The starting design is a 91-residue minibinder that rests its third and fourth helices against its target, an anti-restriction SAMase. All structures and outcomes described here are computational predictions, and none comes from an assay.

Target sequence: MYRIYASAYRQSNAECVNLALHCKALRTVQDMFGVIPVTLTGKFDNAYELSMVFPVDGIYEIRQAVKLFCKAFEQDCIMVVTDDNDAIFMDSPYPGKPAGKFVSKTEAEMEAGQFTAWTYDGEQFWVVEA

Starting design: NKYEKKAKKLEKKTIKEVKETQSPENAKVIIEIFKEFLKEANAAKTKKARDKLYLEYMYEMDEYGPTEEVVDLILELLQVILAEKEEEAKQ

Folding the sequences together gives this model.
Amino acid sequence: MYRIYASAYRQSNAECVNLALHCKALRTVQDMFGVIPVTLTGKFDNAYELSMVFPVDGIYEIRQAVKLFCKAFEQDCIMVVTDDNDAIFMDSPYPGKPAGKFVSKTEAEMEAGQFTAWTYDGEQFWVVEA
Amino acid sequence: NKYEKKAKKLEKKTIKEVKETQSPENAKVIIEIFKEFLKEANAAKTKKARDKLYLEYMYEMDEYGPTEEVVDLILELLQVILAEKEEEAKQ
């Protein structure tokens, strides 16, 4: 089981355009993978964005997700998290680049640190540690 | 069997595509990495192990710039291996 973390946001777009792209990506993921993605809030490259997380069963579905987000939604990469919490950034062309461990942080830890990228799932903050 | 025939066909197609799209120097390295992946993926005991091998070997291969077609052919070959091993486990 793998978890895909991806966004349809582009920093050059107006927020309303990004929200429309986010909604389109949610529907597309549901249609392609038969799962309901969960919307996340977060920060990437010091910009706030919506993103999503959804489960996939194997490498074939990972490759489909790479093609969807990197080609159709023009993203630089997606993040794949293994069941061992290894974080891997993947782009086109596949394959991925190991990035470290996907770890949770408390609010206090987030305030004490300087994290330029994170996601929030409604309960915990998550960051990649090299 | 039918899985072995399909796998051999995909292996030959992959090697041909690498040779047609890469310098001789890059092609040699890509094919070497690919053949080691096939050897280890067939010997592995679980789907999780085979998936992990794919990720590791494709990461190594990426330095040499495989085309998207090569990546997709290797992925298709992995699916054949996974299908064969799953069927063997049910018998």

The binder's Asp51, Tyr54 and Leu55 (helix 3) and Leu75 and Leu78 (helix 4) gather around Ile59, on a target helix. Further along helix 3, Met58, Tyr59 and Asp62 lie against the target loop spanning Pro93 to Pro98. Salt bridges link the binder's Glu68 and Asp72 to basic residues on the target helix, and binder Lys48 to target Asp84.

## Trial 1: L75M

Leu75, on binder helix 4, touches the target's Ile59, Tyr60 and Arg63. With methionine here, the design underperforms the start in silico. The same neighbours remain in contact, so branched leucine may simply fit them better than a flexible chain does.

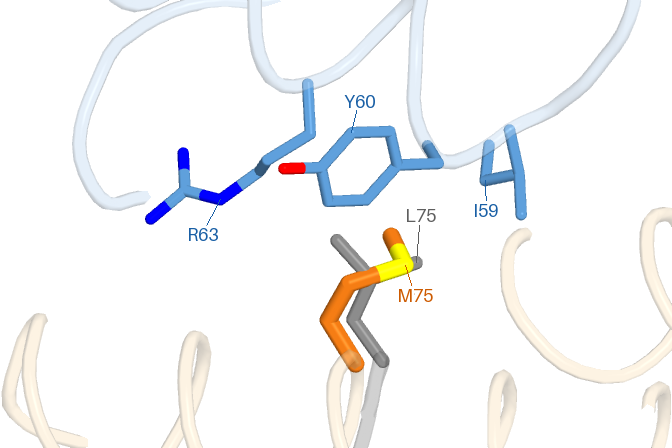
L75M beside target Ile59, Tyr60 and Arg63, with the old side chain gray, the new one orange and target residues blue. Each close-up shows one of several predicted models, with close polar atoms joined by dashes; the text follows the consensus of the predictions, so the two can differ.

## Trial 2: M58D

Aspartate replaces Met58, which leans from binder helix 3 onto target Pro95. The variant underperforms badly in silico. No reliable binding arrangement emerges, plausibly because burying a charge against the proline ring is costly.

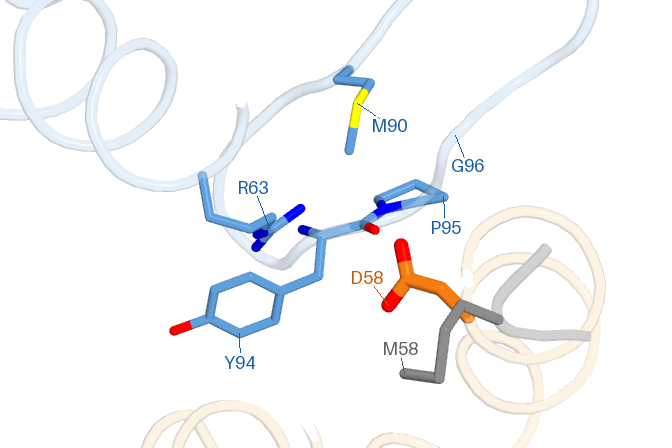
M58D with target Arg63, Met90, Tyr94 and Pro95.

## Trial 3: D62G

This substitution removes the side chain of binder Asp62, another neighbour of target Pro95. It outperforms the start in silico and becomes the baseline for further changes. Gly62 only grazes target Tyr94, but binder Leu55 now reaches target Pro95, and binder Pro66 meets Tyr94. Losing the carboxylate may let the target loop settle closer.

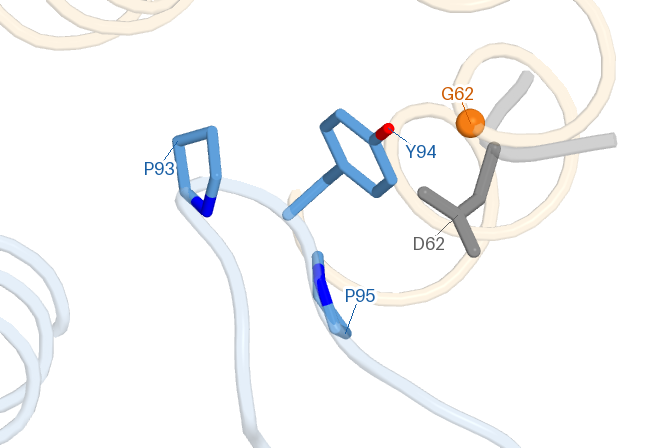
D62G beside target Pro93, Tyr94 and Pro95.

## Trial 4: K48N

Lys48 on binder helix 3, which pairs with target Asp84, becomes asparagine. The design matches the baseline in silico, and lysine stays. Asn48 merely brushes target Tyr2, which binder Leu55 now also contacts, so the salt bridge appears dispensable.

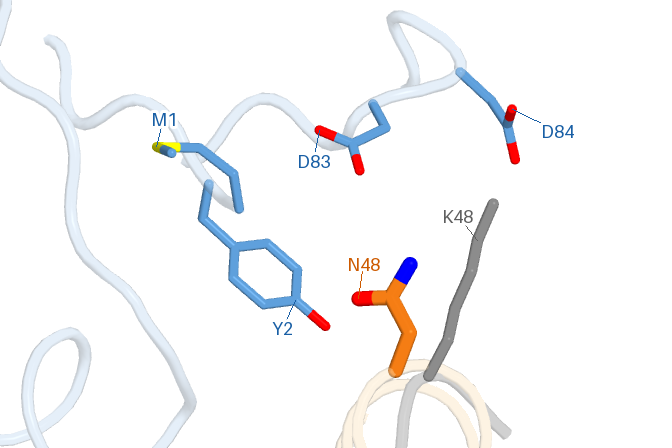
K48N near target Tyr2, Asp83 and Asp84.

## Trial 5: K48H/L55I/G62I

Three helix 3 residues change: Lys48, paired with target Asp84; Leu55, against target Ile59 and Pro95; and Gly62, near target Tyr94. In silico, the combination underperforms by a wide margin. His48 lacks the salt bridge, Ile55 trades Pro95 for target Met90, and Ile62 rests on Tyr94. On helix 4, Glu68 loses target Pro93 and Leu78 loses target Ile59, suggesting a shift that cannot be assigned to any one substitution.

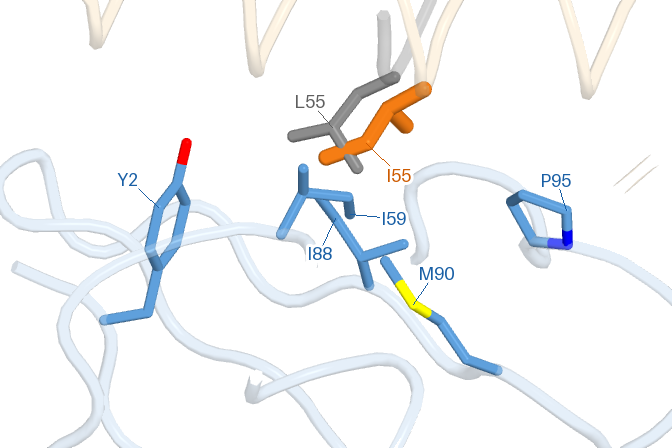
L55I among target Tyr2, Ile59, Met90 and Pro95.

## Trial 6: M58W

Tryptophan takes the place of binder Met58, beside target Pro95. This design greatly underperforms the baseline in silico. The indole reaches the target's Arg63, Met90, Tyr94 and Pro95, and binder Val71 gains Arg63, but binder Pro66 and Leu78 lose their partners. The large ring probably wedges the surfaces apart.

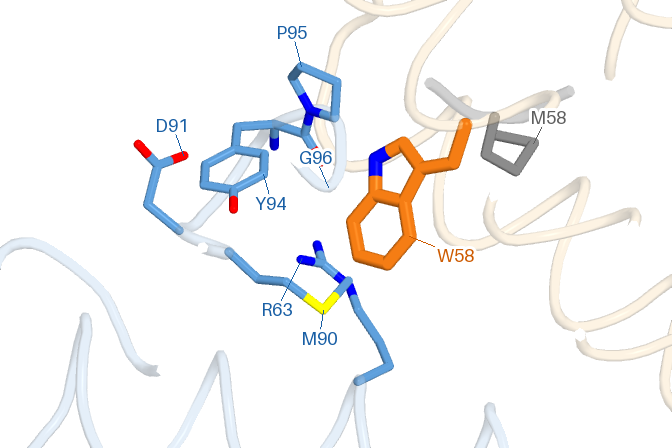
M58W with target Arg63, Met90, Tyr94 and Pro95.

## Trial 7: L78Y

Leu78, touching target Ile59 from binder helix 4, becomes tyrosine. The variant outperforms the baseline in silico and is carried forward with D62G. Tyr78 has the same partner, so the contacts alone do not explain the gain, though a broad ring may cover isoleucine more fully.

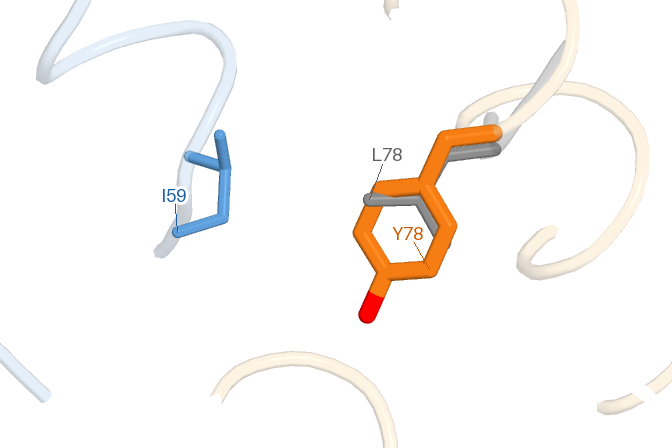
L78Y beside target Ile59.

## Trial 8: L55E

Glutamate replaces binder Leu55, which lies against the target's Ile59 and Pro95. The result underperforms severely in silico. The binder can no longer be placed with confidence, likely because these nonpolar neighbours cannot compensate a carboxylate for losing water.

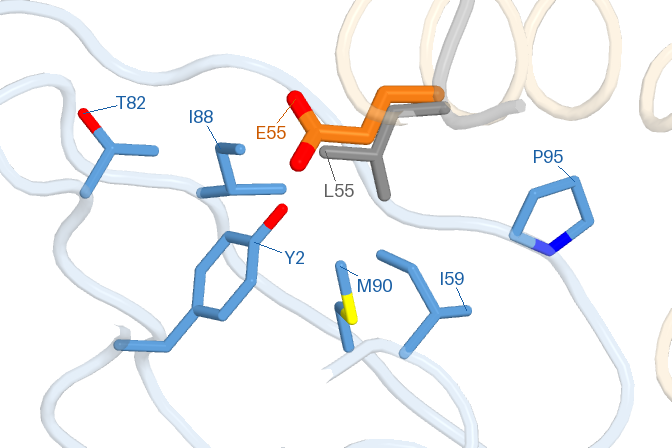
L55E among target Tyr2, Ile59, Met90 and Pro95.

## Trial 9: Y54R

Tyr54, on binder helix 3, also contacts target Ile59. With arginine here, the design underperforms heavily in silico. The modelled complex is uncertain, but a flexible, charged chain is presumably a poor substitute for a ring covering isoleucine.

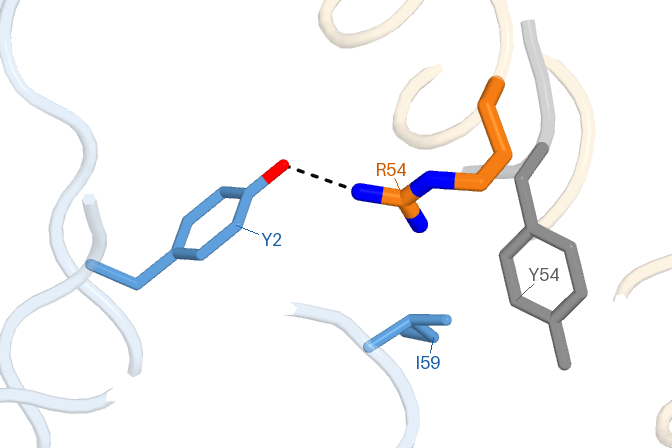
Y54R near target Tyr2 and Ile59.

## Trial 10: K48N/Y59W/G62L

These substitutions alter binder Lys48, paired with target Asp84; binder Tyr59, along target Pro95 to Lys97; and binder Gly62, near target Tyr94. Together they strongly underperform in silico. Asn48 has no lasting partner, Trp59 slides toward target Pro98, and Leu62 meets Tyr94 and Pro95, while binder Leu55 and Val71 lose contacts with that loop. K48N alone is neutral on an earlier baseline, so bulk at 59 or 62 is the likelier cause.

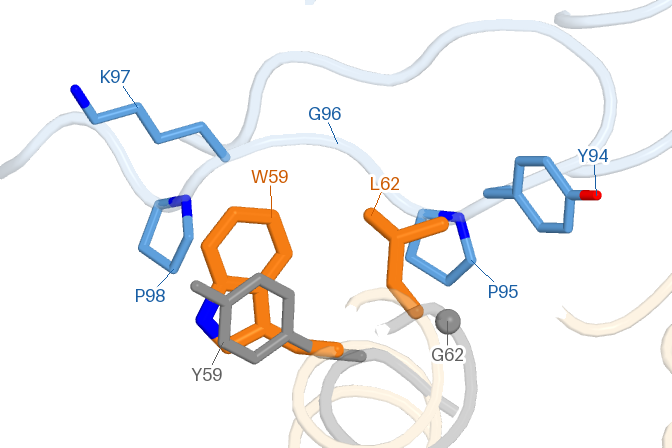
Y59W and G62L along the target loop from Tyr94 to Pro98.

## Trial 11: Y54L/G62Q/E68P

Here the binder loses Tyr54, against target Ile59; Gly62, near target Tyr94; and Glu68, which pairs with the target's Arg63 and Lys71 and touches its Pro93. In silico, the variant underperforms drastically, leaving no dependable arrangement to inspect. The missing ring, crowding at 62 and a proline in helix 4 could each contribute.

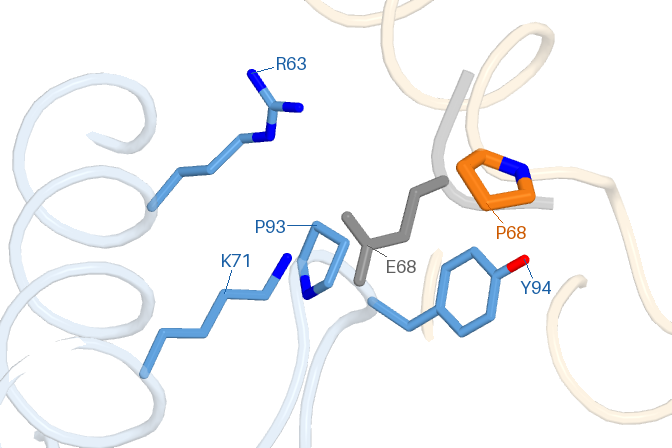
E68P with target Arg63, Lys71, Pro93 and Tyr94.

## Trial 12: M58A/Y59R/V71A

All three binder positions face the target loop: Met58 at its Pro95, Tyr59 along Pro95 to Lys97, and Val71, from helix 4, at its Pro93. The combination outperforms the baseline in silico and replaces it. Ala58 and Arg59 keep their predecessors' partners. Ala71 nestles against target Pro93 and Tyr94, and its backbone hydrogen-bonds to target Arg63 and Tyr94. The backbone of binder Thr67 also bonds to Tyr94, although binder Asp51 loses its hydrogen bond to target Tyr2, and Glu68 its salt bridge to target Arg63. Smaller side chains may allow a closer approach, but no substitution can be credited alone.

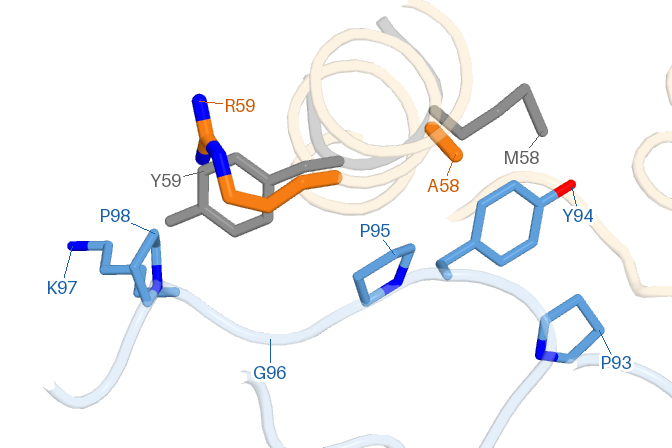
Y59R and M58A along the target loop from Pro93 to Pro98.

## Trial 13: K47N/P66M/T67F

Binder Lys47 hydrogen-bonds to the backbone of target Asp57, while Pro66 and Thr67, in the loop between helices 3 and 4, engage target Tyr94. Replacing all three makes the design underperform sharply in silico. Met66 still meets Tyr94, but Phe67 only skims it, Asn47 has no stable partner, and binder Ala71 loses its bond to target Arg63. The lost hydrogen bonds may jointly explain the decline.

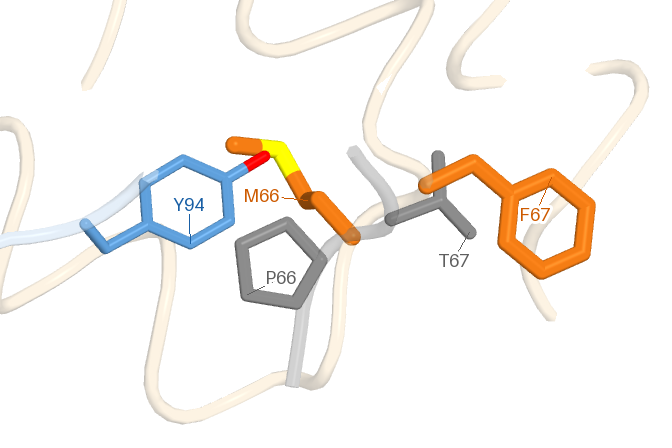
P66M and T67F beside target Tyr94.

## Trial 14: E68I

Isoleucine replaces binder Glu68, which pairs with the target's Lys71 and touches its Pro93. The variant is about level with the baseline in silico and is not retained. Ile68 keeps only the proline contact, suggesting that the salt bridge adds little.

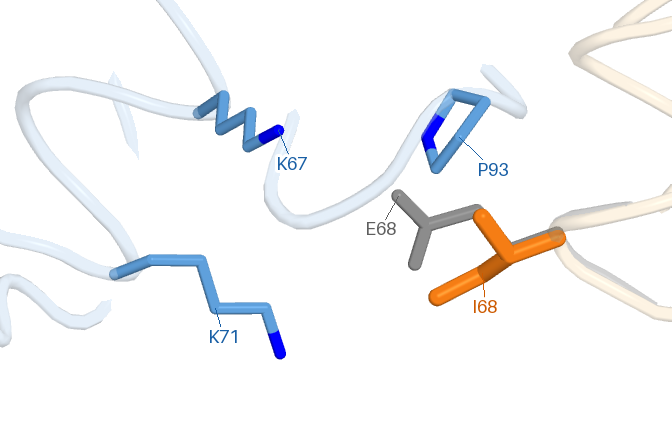
E68I near target Lys67, Lys71 and Pro93.

## Trial 15: L75V

Binder Leu75, spanning target Ile59, Tyr60 and Arg63, is shortened to valine. This design underperforms in silico. Val75 reaches only Tyr60, and binder Ala71 loses its bond to Arg63. Taken with L75M, this suggests that both leucine's reach and its shape matter.

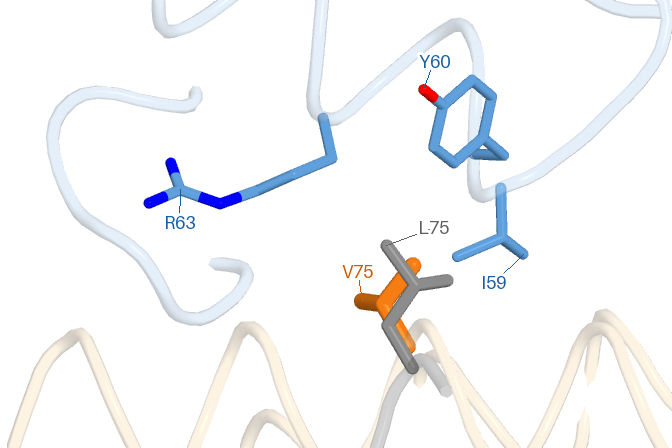
L75V with target Ile59, Tyr60 and Arg63.

## Trial 16: R59M

Binder Arg59 runs along target Pro95, Gly96 and Lys97. With methionine instead, the design underperforms by a large margin in silico. Met59 exchanges Pro95 for target Pro98, and the backbone bonds from binder Thr67 to target Tyr94 and from binder Ala71 to target Arg63 disappear. Arginine forms no modelled salt bridge here, so it may instead help keep the target loop aligned.

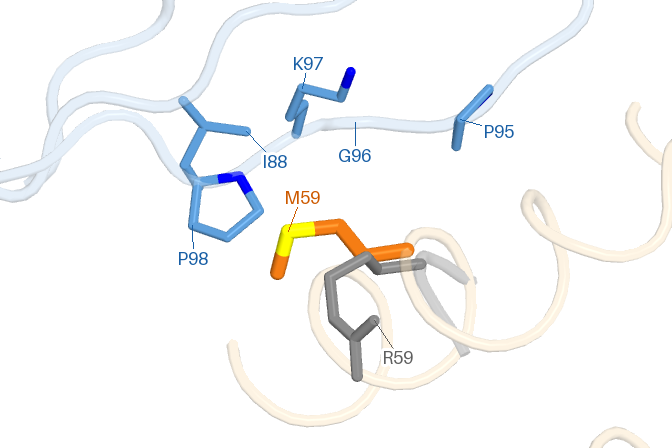
R59M beside target Pro95, Gly96, Lys97 and Pro98.

## Trial 17: E63D

Glu63, on binder helix 3, has no persistent contact with the target. Shortening it to aspartate makes little difference in silico, and the baseline stands. Asp63 is equally unengaged, which probably explains the tolerance.

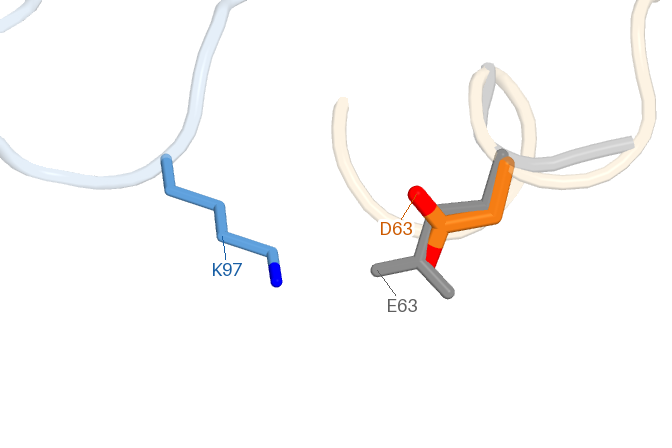
E63D with target Lys97.

## Trial 18: A71Q

Glutamine replaces binder Ala71, which touches target Pro93 and Tyr94 and bonds through its backbone to target Arg63 and Tyr94. In silico, the variant greatly underperforms. Both bonds vanish, Gln71 only brushes the target's Tyr94 and Pro95, and binder Pro66 loses Tyr94. The space seems too tight for a long polar side chain.

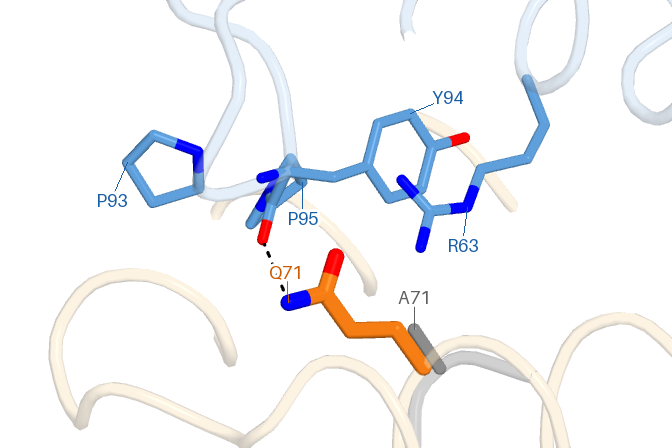
A71Q among target Arg63, Pro93, Tyr94 and Pro95.

## Trial 19: D51M

Asp51, touching target Tyr2 and Ile59 from binder helix 3, becomes methionine. The design performs much like the baseline in silico, so aspartate remains. Met51 adds target Gly58, but binder Lys47 loses its bond to target Asp57 and binder Leu75 loses target Arg63. Gains and losses may cancel.

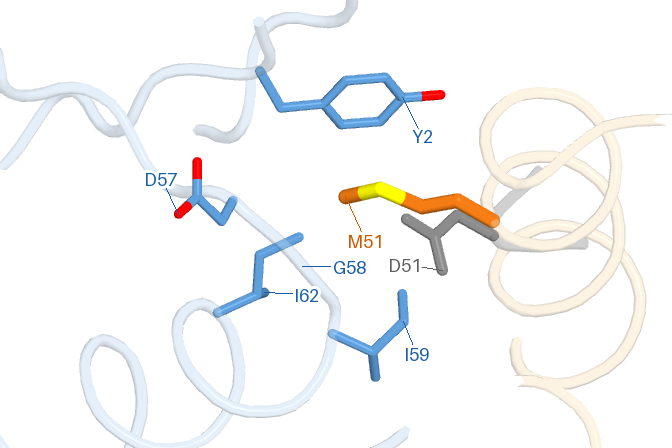
D51M near target Tyr2, Asp57, Gly58 and Ile59.

## The final design and the target's preferences

The best design carries M58A/Y59R/D62G/V71A/L78Y. It far outperforms the start in silico, and its interface is predicted with confidence.

Final design: NKYEKKAKKLEKKTIKEVKETQSPENAKVIIEIFKEFLKEANAAKTKKARDKLYLEYAREMGEYGPTEEVADLILELYQVILAEKEEEAKQ

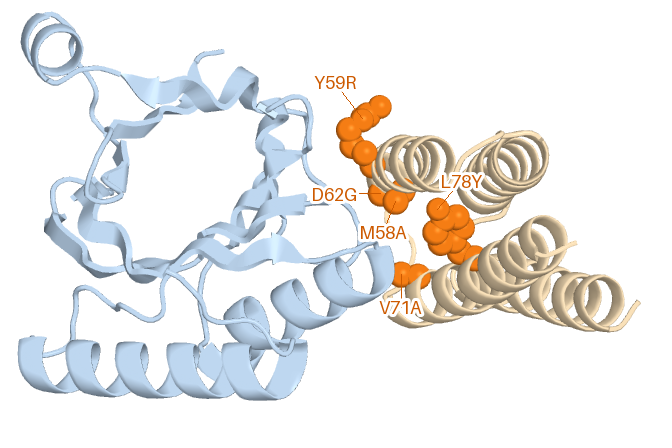
The whole final complex, with the target pale blue, the binder pale orange and side chains that differ from the start as orange spheres.

The predictions favor a binder that covers target Ile59 with aromatic and aliphatic side chains: tyrosine at binder positions 54 and 78, and leucine at 55 and 75. They disfavor the charged replacements tried at 54 and 55, and a shorter or more flexible chain at 75.

Against the target loop from Pro93 to Pro98, they favor a close approach. Small residues at binder positions 58, 62 and 71 accompany arginine at 59, with Pro66 and the backbones of Thr67 and Ala71 holding target Tyr94. Aspartate or tryptophan at 58, methionine at 59 and glutamine at 71 are best avoided, as perhaps is bulk at 62, although larger replacements there appear only in combinations. Binder positions 48, 51, 63 and 68 each tolerate a substitution, suggesting that predicted binding depends more on nonpolar fit and backbone hydrogen bonds than on the salt bridges tested.